Target, a DUF3077 domain-containing protein from an unclassified Herbaspirillum: MTHIDSNASTAHDDEQQQNQHHPDPTHQDFHWIEGIQQGSLYGNLLETTLDISTGIQACLQLIYTSKLEREANEDAEPAHKAAPAIGIVLADQLMRMSIASAGLLRDEARRQVECLNDMEAMDAAV

Starting design, a 65-residue minibinder: MSRAEIVKRAIIGFAPKLLRLLKRIADDDDGDGDDSTKYLLFILFRVLADVLYNVFREVDDDDDD

Here is the predicted structure of the unmutated complex.
């Protein structure tokens, strides 16, 4: 346990950053990041990645659970059938939503990679 | 909590995050206006609307029977 934390910040962040700053997201533009990195290039991508990956994971868990429930129902006797969490139409829609969301996130990240590479090429043209 | 409510919470939590991604792409200055990106945006917006409509109706009778 490291207890030397408010002096020289080095090393990993196992220190405590808890307790006193528990802000509600007061509205400004619903950002997860607070402080001077808010709105920065990497910060925005990081927030977007957090949001989209969390949503995709939730959708995929629903889809997979529903698939397993339908498979179990096909082999179960009628008295043991359980209703799936979602129907097959909604599962298909969630799948398509996840695929499209992942594609858009990938495209946004690729654009930022290209932007960084362009900046590097401009520096190298000195 | 019922299964339908769990599904509603997950999807309602995801929808605003998707809208934020769409706004960020629009604010990123079209970045060359890739046709494939525009197509994905259209598909995503349409699928999201369908999903929200189904969730708002409580997901009953969507199984084609």
């Amino acid at each position: 346990m490291t207890h030397i934390d408010s002096n020289a910040s080095t090393a990993h962040d196992d220190e405590q950053q808890q307790n006193q700053h528990h802000p509600d997201p007061t509205h400004q533009d619903f950002h997860w990041i607070e402080g001077i990195q808010q709105g920065s290039l990497y910060g925005n991508l990081l927030e977007t990645t957090l949001d989209i990956s969390t949503g995709i994971q939730a959708c995929l868990q629903l889809i997979y659970t529903s698939k397993l429930e339908r498979e179990a129902n096909e082999d179960a006797e009628p008295a043991h059938k359980a209703a799936p969490a979602i129907g097959i139409v909604l599962a298909d829609q969630l799948m398509r939503m996840s695929i499209a969301s992942a594609g858009l996130l990938r495209d946004e990240a690729r654009r930022q990679v290209e932007c960084l590479n362009d900046m590097e090429a401009m520096d190298a043209a000195v | 909590m019922s299964r339908a409510e769990i599904v509603k919470r997950a999807i309602i939590g995801f929808a605003p995050k998707l809208l934020r991604l769409l706004k960020r792409i629009a604010d990123d200055d079209d970045g060359d206006g890739d046709d494939s990106t525009k197509y994905l945006l259209f598909i995503l917006f349409r699928v999201l609307a369908d999903v929200l409509y189904n969730v708002f109706r409580e997901v009953d009778d969507d199984d084609d029977d």

The site lay mainly along two helical stretches of the target, T48 to L62 and V89 to R111, with a loop at A83 to I86. Nonpolar residues such as I52, L62, M97 and L104 ran through it, bordered by charged ones such as D51, R96 and E108. The binder had two helices and initially no reliably modeled position on the target. All structures and binding effects described here were computed, not measured.

Trial 1 made F14→T in the binder's first helix, where no contacts could yet be assigned. Owing to this mutation, the complex was predicted to weaken, and the starting sequence remained the working design. The variant had no settled position either. Threonine offers less nonpolar surface and suits helices less well, but no contacts supported either explanation.

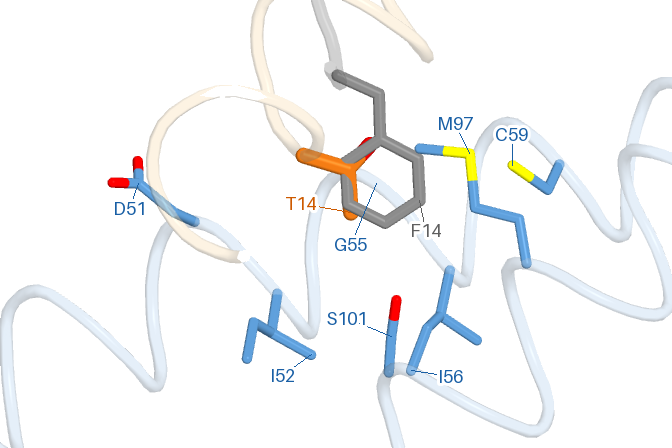
F14→T near target I52, G55, C59 and M97, with the old side chain gray, the new one orange and target residues blue. The close-ups each come from a single predicted structure, whose polar contacts are dashed; the text follows the consensus of the predictions, so the two can differ.

Trial 2 made L18→N + L40→F, replacing one leucine in each helix, neither with a known partner. The pair yielded a binder predicted to grip less firmly than the working design and was dropped. Its placement stayed uncertain, so the cost of a polar asparagine could not be separated from that of a bulky ring.

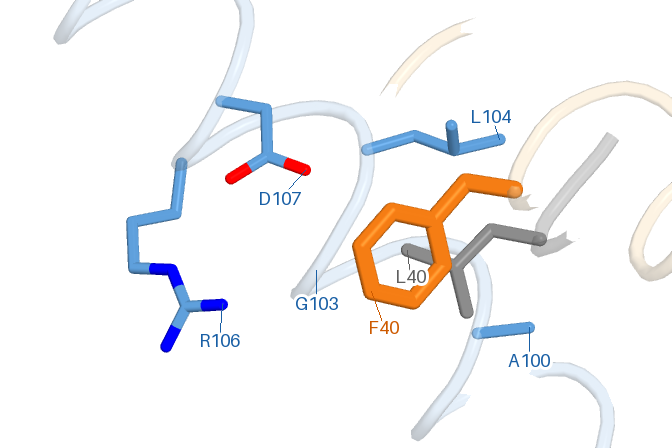
L40→F near target A100, G103 and L104.

Trial 3 made R20→Q, removing a first-helix positive charge that had no assignable contacts. With this mutation applied, predicted binding went down, and R20 stayed. The variant again lacked a dependable pose. Losing a positive charge may have been unhelpful between two acidic proteins.

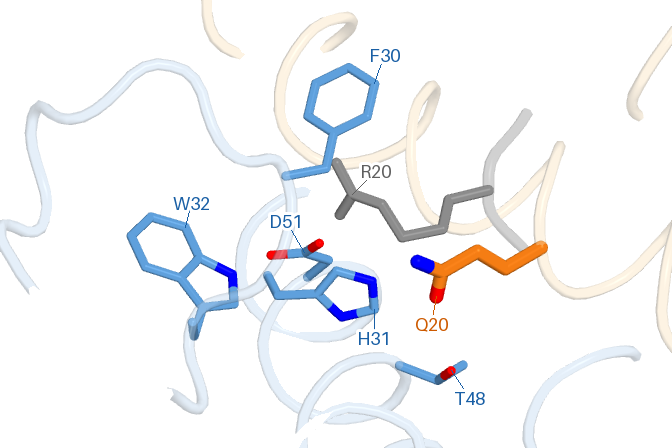
R20→Q near target F30, T48 and D51.

Trial 4 made D28→R at the end of the first helix, where the aspartate had no established partner. The modeled complex suggested far tighter binding, and this became the working design. The binder now had a defined position, with R28 forming a salt bridge to target E108 and lying against target R111 despite their like charges. The reversal probably replaced repulsion from E108 with attraction.

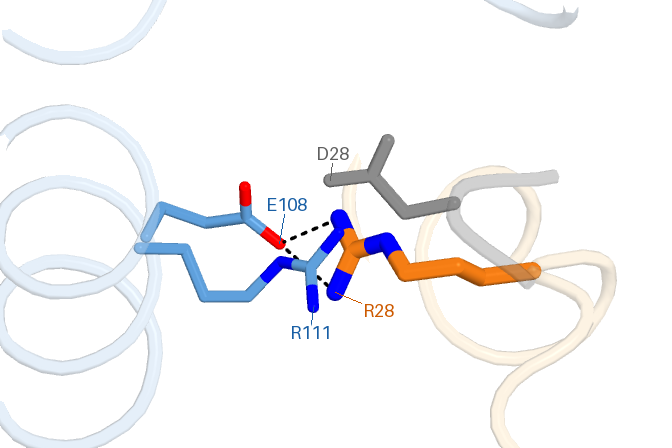
D28→R with target E108 and R111.

Trial 5 made L18→H + D50→E. Binder L18 had rested on target M97, while D50 in the second helix had only grazed target Q93. Owing to the pair, the predicted complex weakened greatly, and neither mutation was kept. The binder lost its defined position. A polar histidine against methionine seemed a likelier cause than a longer acid at the edge, although neither was tested alone.

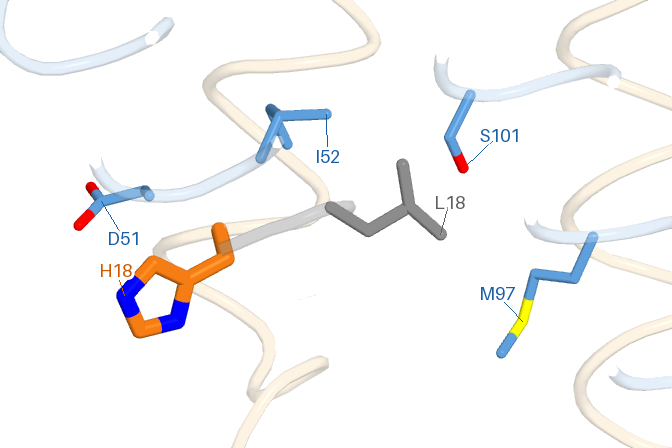
L18→H laid onto the earlier design's pose, near target I52, M97 and S101.

Trial 6 made V47→R in the second helix, where valine had contacted target R96 and M97. This yielded a binder expected to grip far less firmly, and it was discarded. No reliable pose remained. Arginine presumably brought a positive charge too close to R96 while spoiling a nonpolar contact with M97.

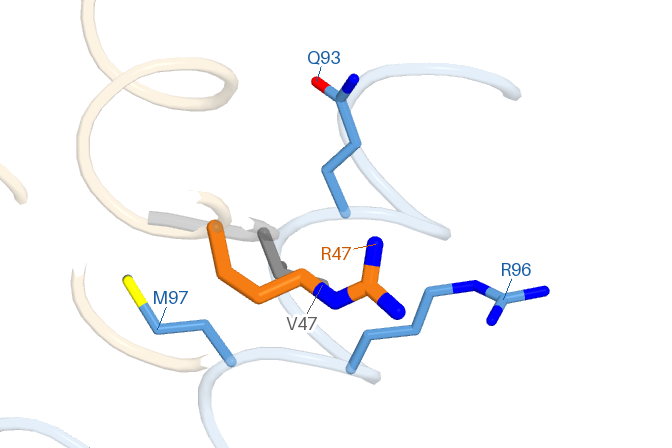
V47→R near target Q93, R96 and M97.

Trial 7 made L40→E + L44→M on neighboring turns of the second helix. L40 had covered target A100, G103 and L104, and L44 had touched target M97, A100 and L104. With both applied, computed binding went down, so the leucines stayed. E40 found no lasting partner, and M44 kept A100 and L104 but lost M97. A new contact between binder L22 and target L104 did not compensate. Both mutations may have left this nonpolar patch less well covered.

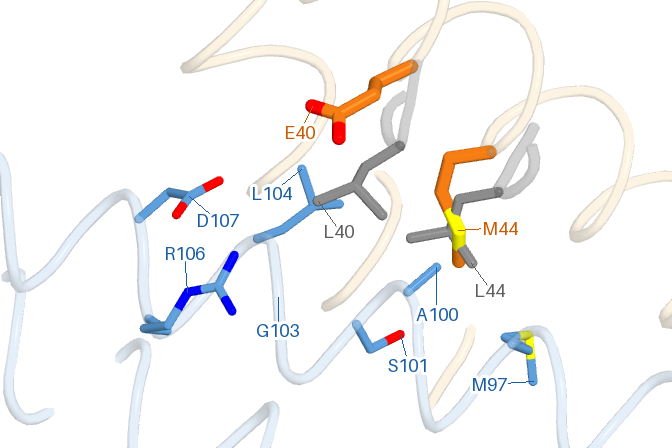
L40→E + L44→M with target M97, A100, G103 and L104.

Trial 8 made L40→I alone, changing the shape of the residue over target A100, G103 and L104. The model suggested looser binding than in the working design, and L40 was retained. Isoleucine reached only L104. Nonpolar character was apparently not enough: leucine branches farther from the backbone, which probably let it fill the space over the small alanine and glycine.

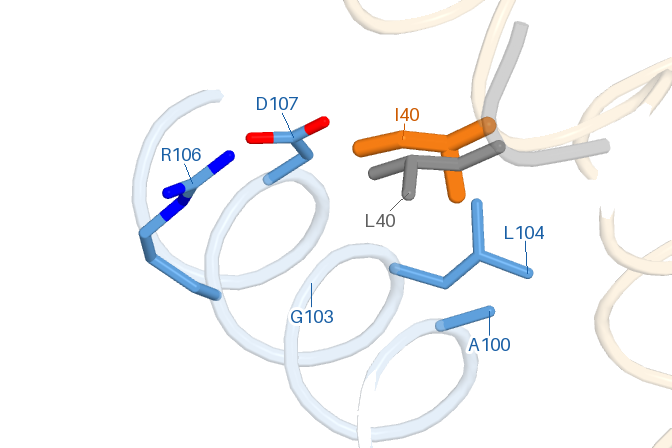
L40→I with target A100, G103 and L104.

Trial 9 made V47→L, lengthening the side chain that lay against target R96 and M97. Owing to this mutation, the complex was predicted to strengthen, and L47 joined R28 in the working design. Leucine touched the same two residues. It may have fitted more closely against methionine and the hydrocarbon part of arginine, without the charge introduced in trial 6, and it also favors helices more than valine does.

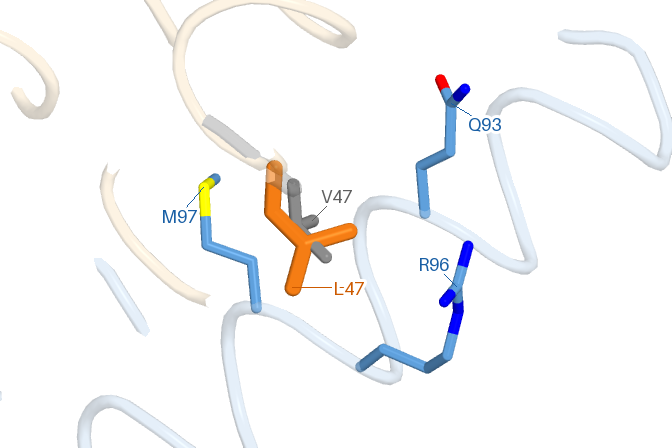
V47→L with target Q93, R96 and M97.

Trial 10 made A10→M + F14→V in the first helix. A10 had brushed target A58 and L62, while F14 had spanned target I52, G55, C59 and M97. The pair yielded a binder predicted to hold less firmly and was set aside. M10 made fuller contact with A58 and L62, but V14 kept only G55 and C59. Other contacts rearranged: the salt bridge to target D51 passed from binder K17 to R20, and binder L21 left target T48. Losing the ring's reach probably outweighed what methionine added.

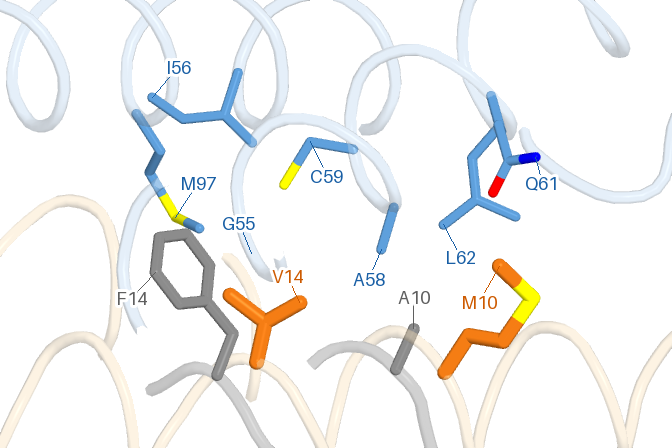
A10→M + F14→V with target G55, A58, C59, L62 and M97.

Trial 11 made L48→V, shortening a second-helix residue that had leaned on target M97. With valine in place, predicted binding fell, and L48 stayed. V48 scarcely reached M97. Binder I25 also lost target L104, although new contacts appeared, including a salt bridge from binder D30 to target R111. Thinner packing around M97 was a plausible cause.

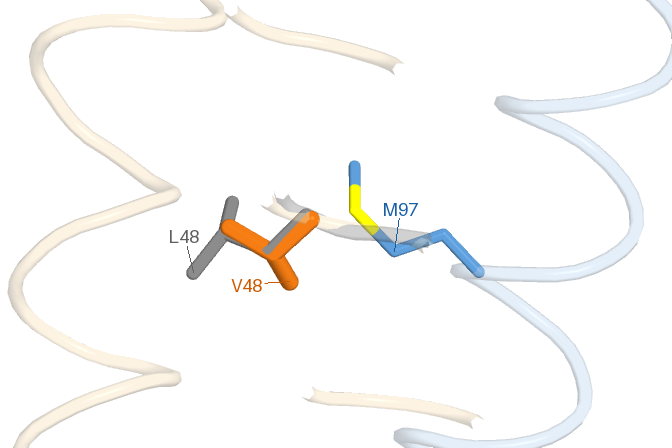
L48→V with target M97.

Trial 12 made L18→I at another leucine touching target M97. The modeled complex pointed to looser binding, and the mutation was not kept. I18 still touched M97, but the salt bridge from binder K17 to target D51 disappeared, as did the contacts of binder L40 and V51 with target A100 and L90, respectively. Others formed, including binder I11 with target L94. Branching nearer the backbone may have nudged the helices into a poorer overall fit.

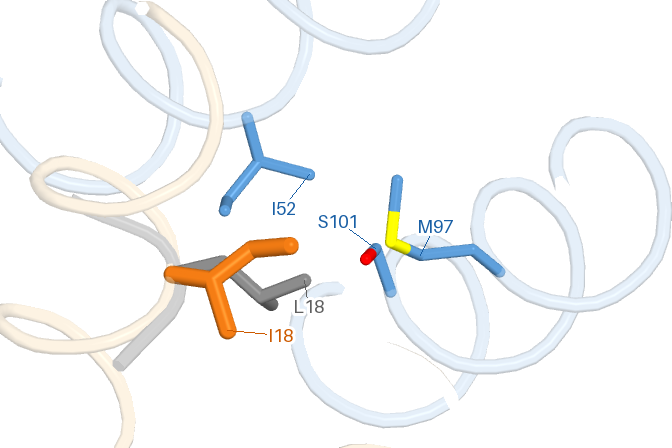
L18→I with target I52, M97 and S101.

Trial 13 made two charge reversals, R3→E + D35→K. Near the binder's N terminus, R3 had formed a salt bridge with target E69 and touched target A85, while D35 at the start of the second helix had no regular partner. Owing to the pair, the computed complex weakened sharply, and both were discarded. Neither new residue held a contact with the target. Placing an acid near E69 was the likelier cause, though D35→K could have contributed.

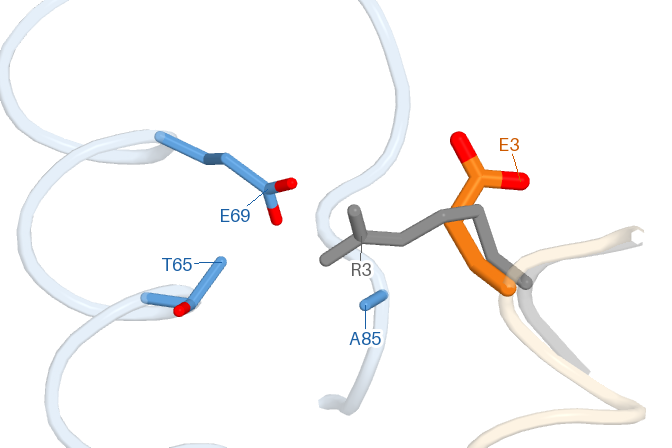
R3→E with target T65, E69 and A85.

Trial 14 made A4→S + A49→Y, replacing one alanine in each helix, neither in sustained contact with the target. This yielded a binder predicted to grip more firmly, and both mutations entered the working design. Neither S4 nor Y49 engaged the target steadily, but binder R3 gained a hydrogen bond to the backbone of target A83. The benefit may have been indirect, and the contacts did not show which mutation produced it.

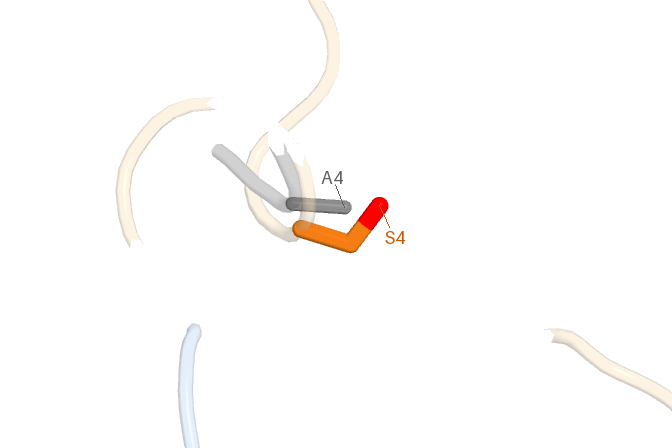
A4→S, with no target residue close enough to be drawn.

Trial 15 made V7→L + L21→K in the first helix. V7 had sat against target L62 and I86, and L21 against target T48, I52 and L104. With both applied, predicted binding dropped steeply, and the working design was unchanged. The variant could not be placed with confidence. Burying a lysine between I52 and L104 was probably costly, although the larger residue at position 7 may also have mattered.

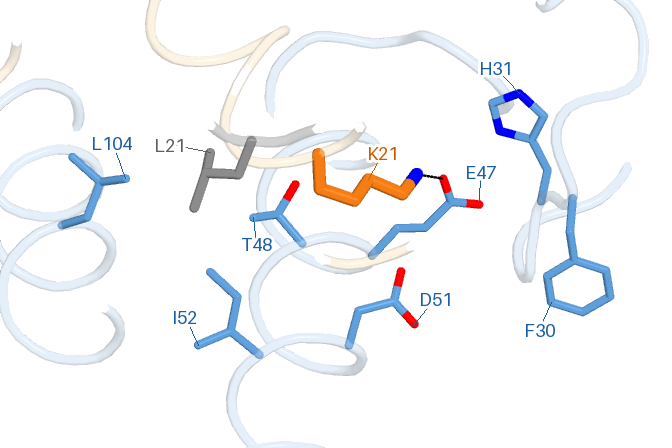
L21→K near target T48, D51, I52 and L104.

Trial 16 made V7→L + D30→G, again replacing the valine against target L62 and I86, this time along with a loop aspartate that had no persistent contact. The model suggested looser binding, and neither mutation was kept. The binder shifted, with L7 touching target A58, Q61 and L62 but no longer I86. Binder K8 and I11 gained contacts, while R3 lost target A83 and A85, and I25 lost target L104. Leucine may have been too long for the earlier fit, though a more flexible loop could also have played a part. The smaller loss here hinted that L21→K had added to the damage in trial 15.

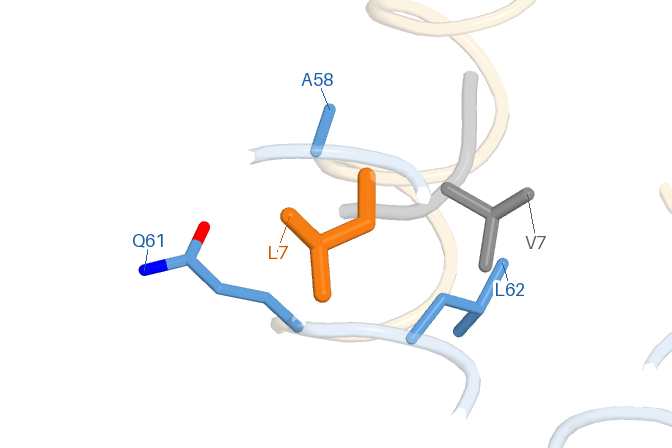
V7→L with target A58, Q61 and L62, the old binder laid onto the new pose.

The best design carried A4→S + D28→R + V47→L + A49→Y, had a confidently modeled interface, and was predicted to bind far better than the start: MSRSEIVKRAIIGFAPKLLRLLKRIADRDDGDGDDSTKYLLFILFRLLYDVLYNVFREVDDDDDD

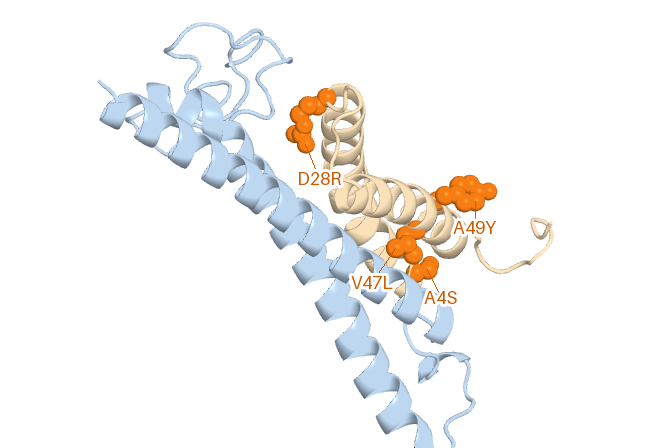
The final complex, with the target pale blue, the binder pale orange and side chains that differ from the start as orange spheres.

Overall, the predictions favored a continuous nonpolar face over target M97 and L104. On the binder's first helix, this meant a large ring at F14, leucines at 18 and 21, and probably a compact valine at 7. On the second, it meant leucines at 40, 44, 47 and 48, with the untested V51 and V55 extending the face to target L90. The evidence for positions 7, 21 and 44 came only from paired mutations.

Around that face, the predictions favored positive binder residues with specific partners: R28 at target E108, K17 at target D51, and R3 at the target's A83 to A85 loop near E69. S4 and Y49 helped as a pair, for reasons that remained unclear. The changes to avoid were polar or charged residues within the nonpolar face, isoleucine or valine in place of its leucines, a small residue at 14, and acids at binder positions 28 and, probably, 3.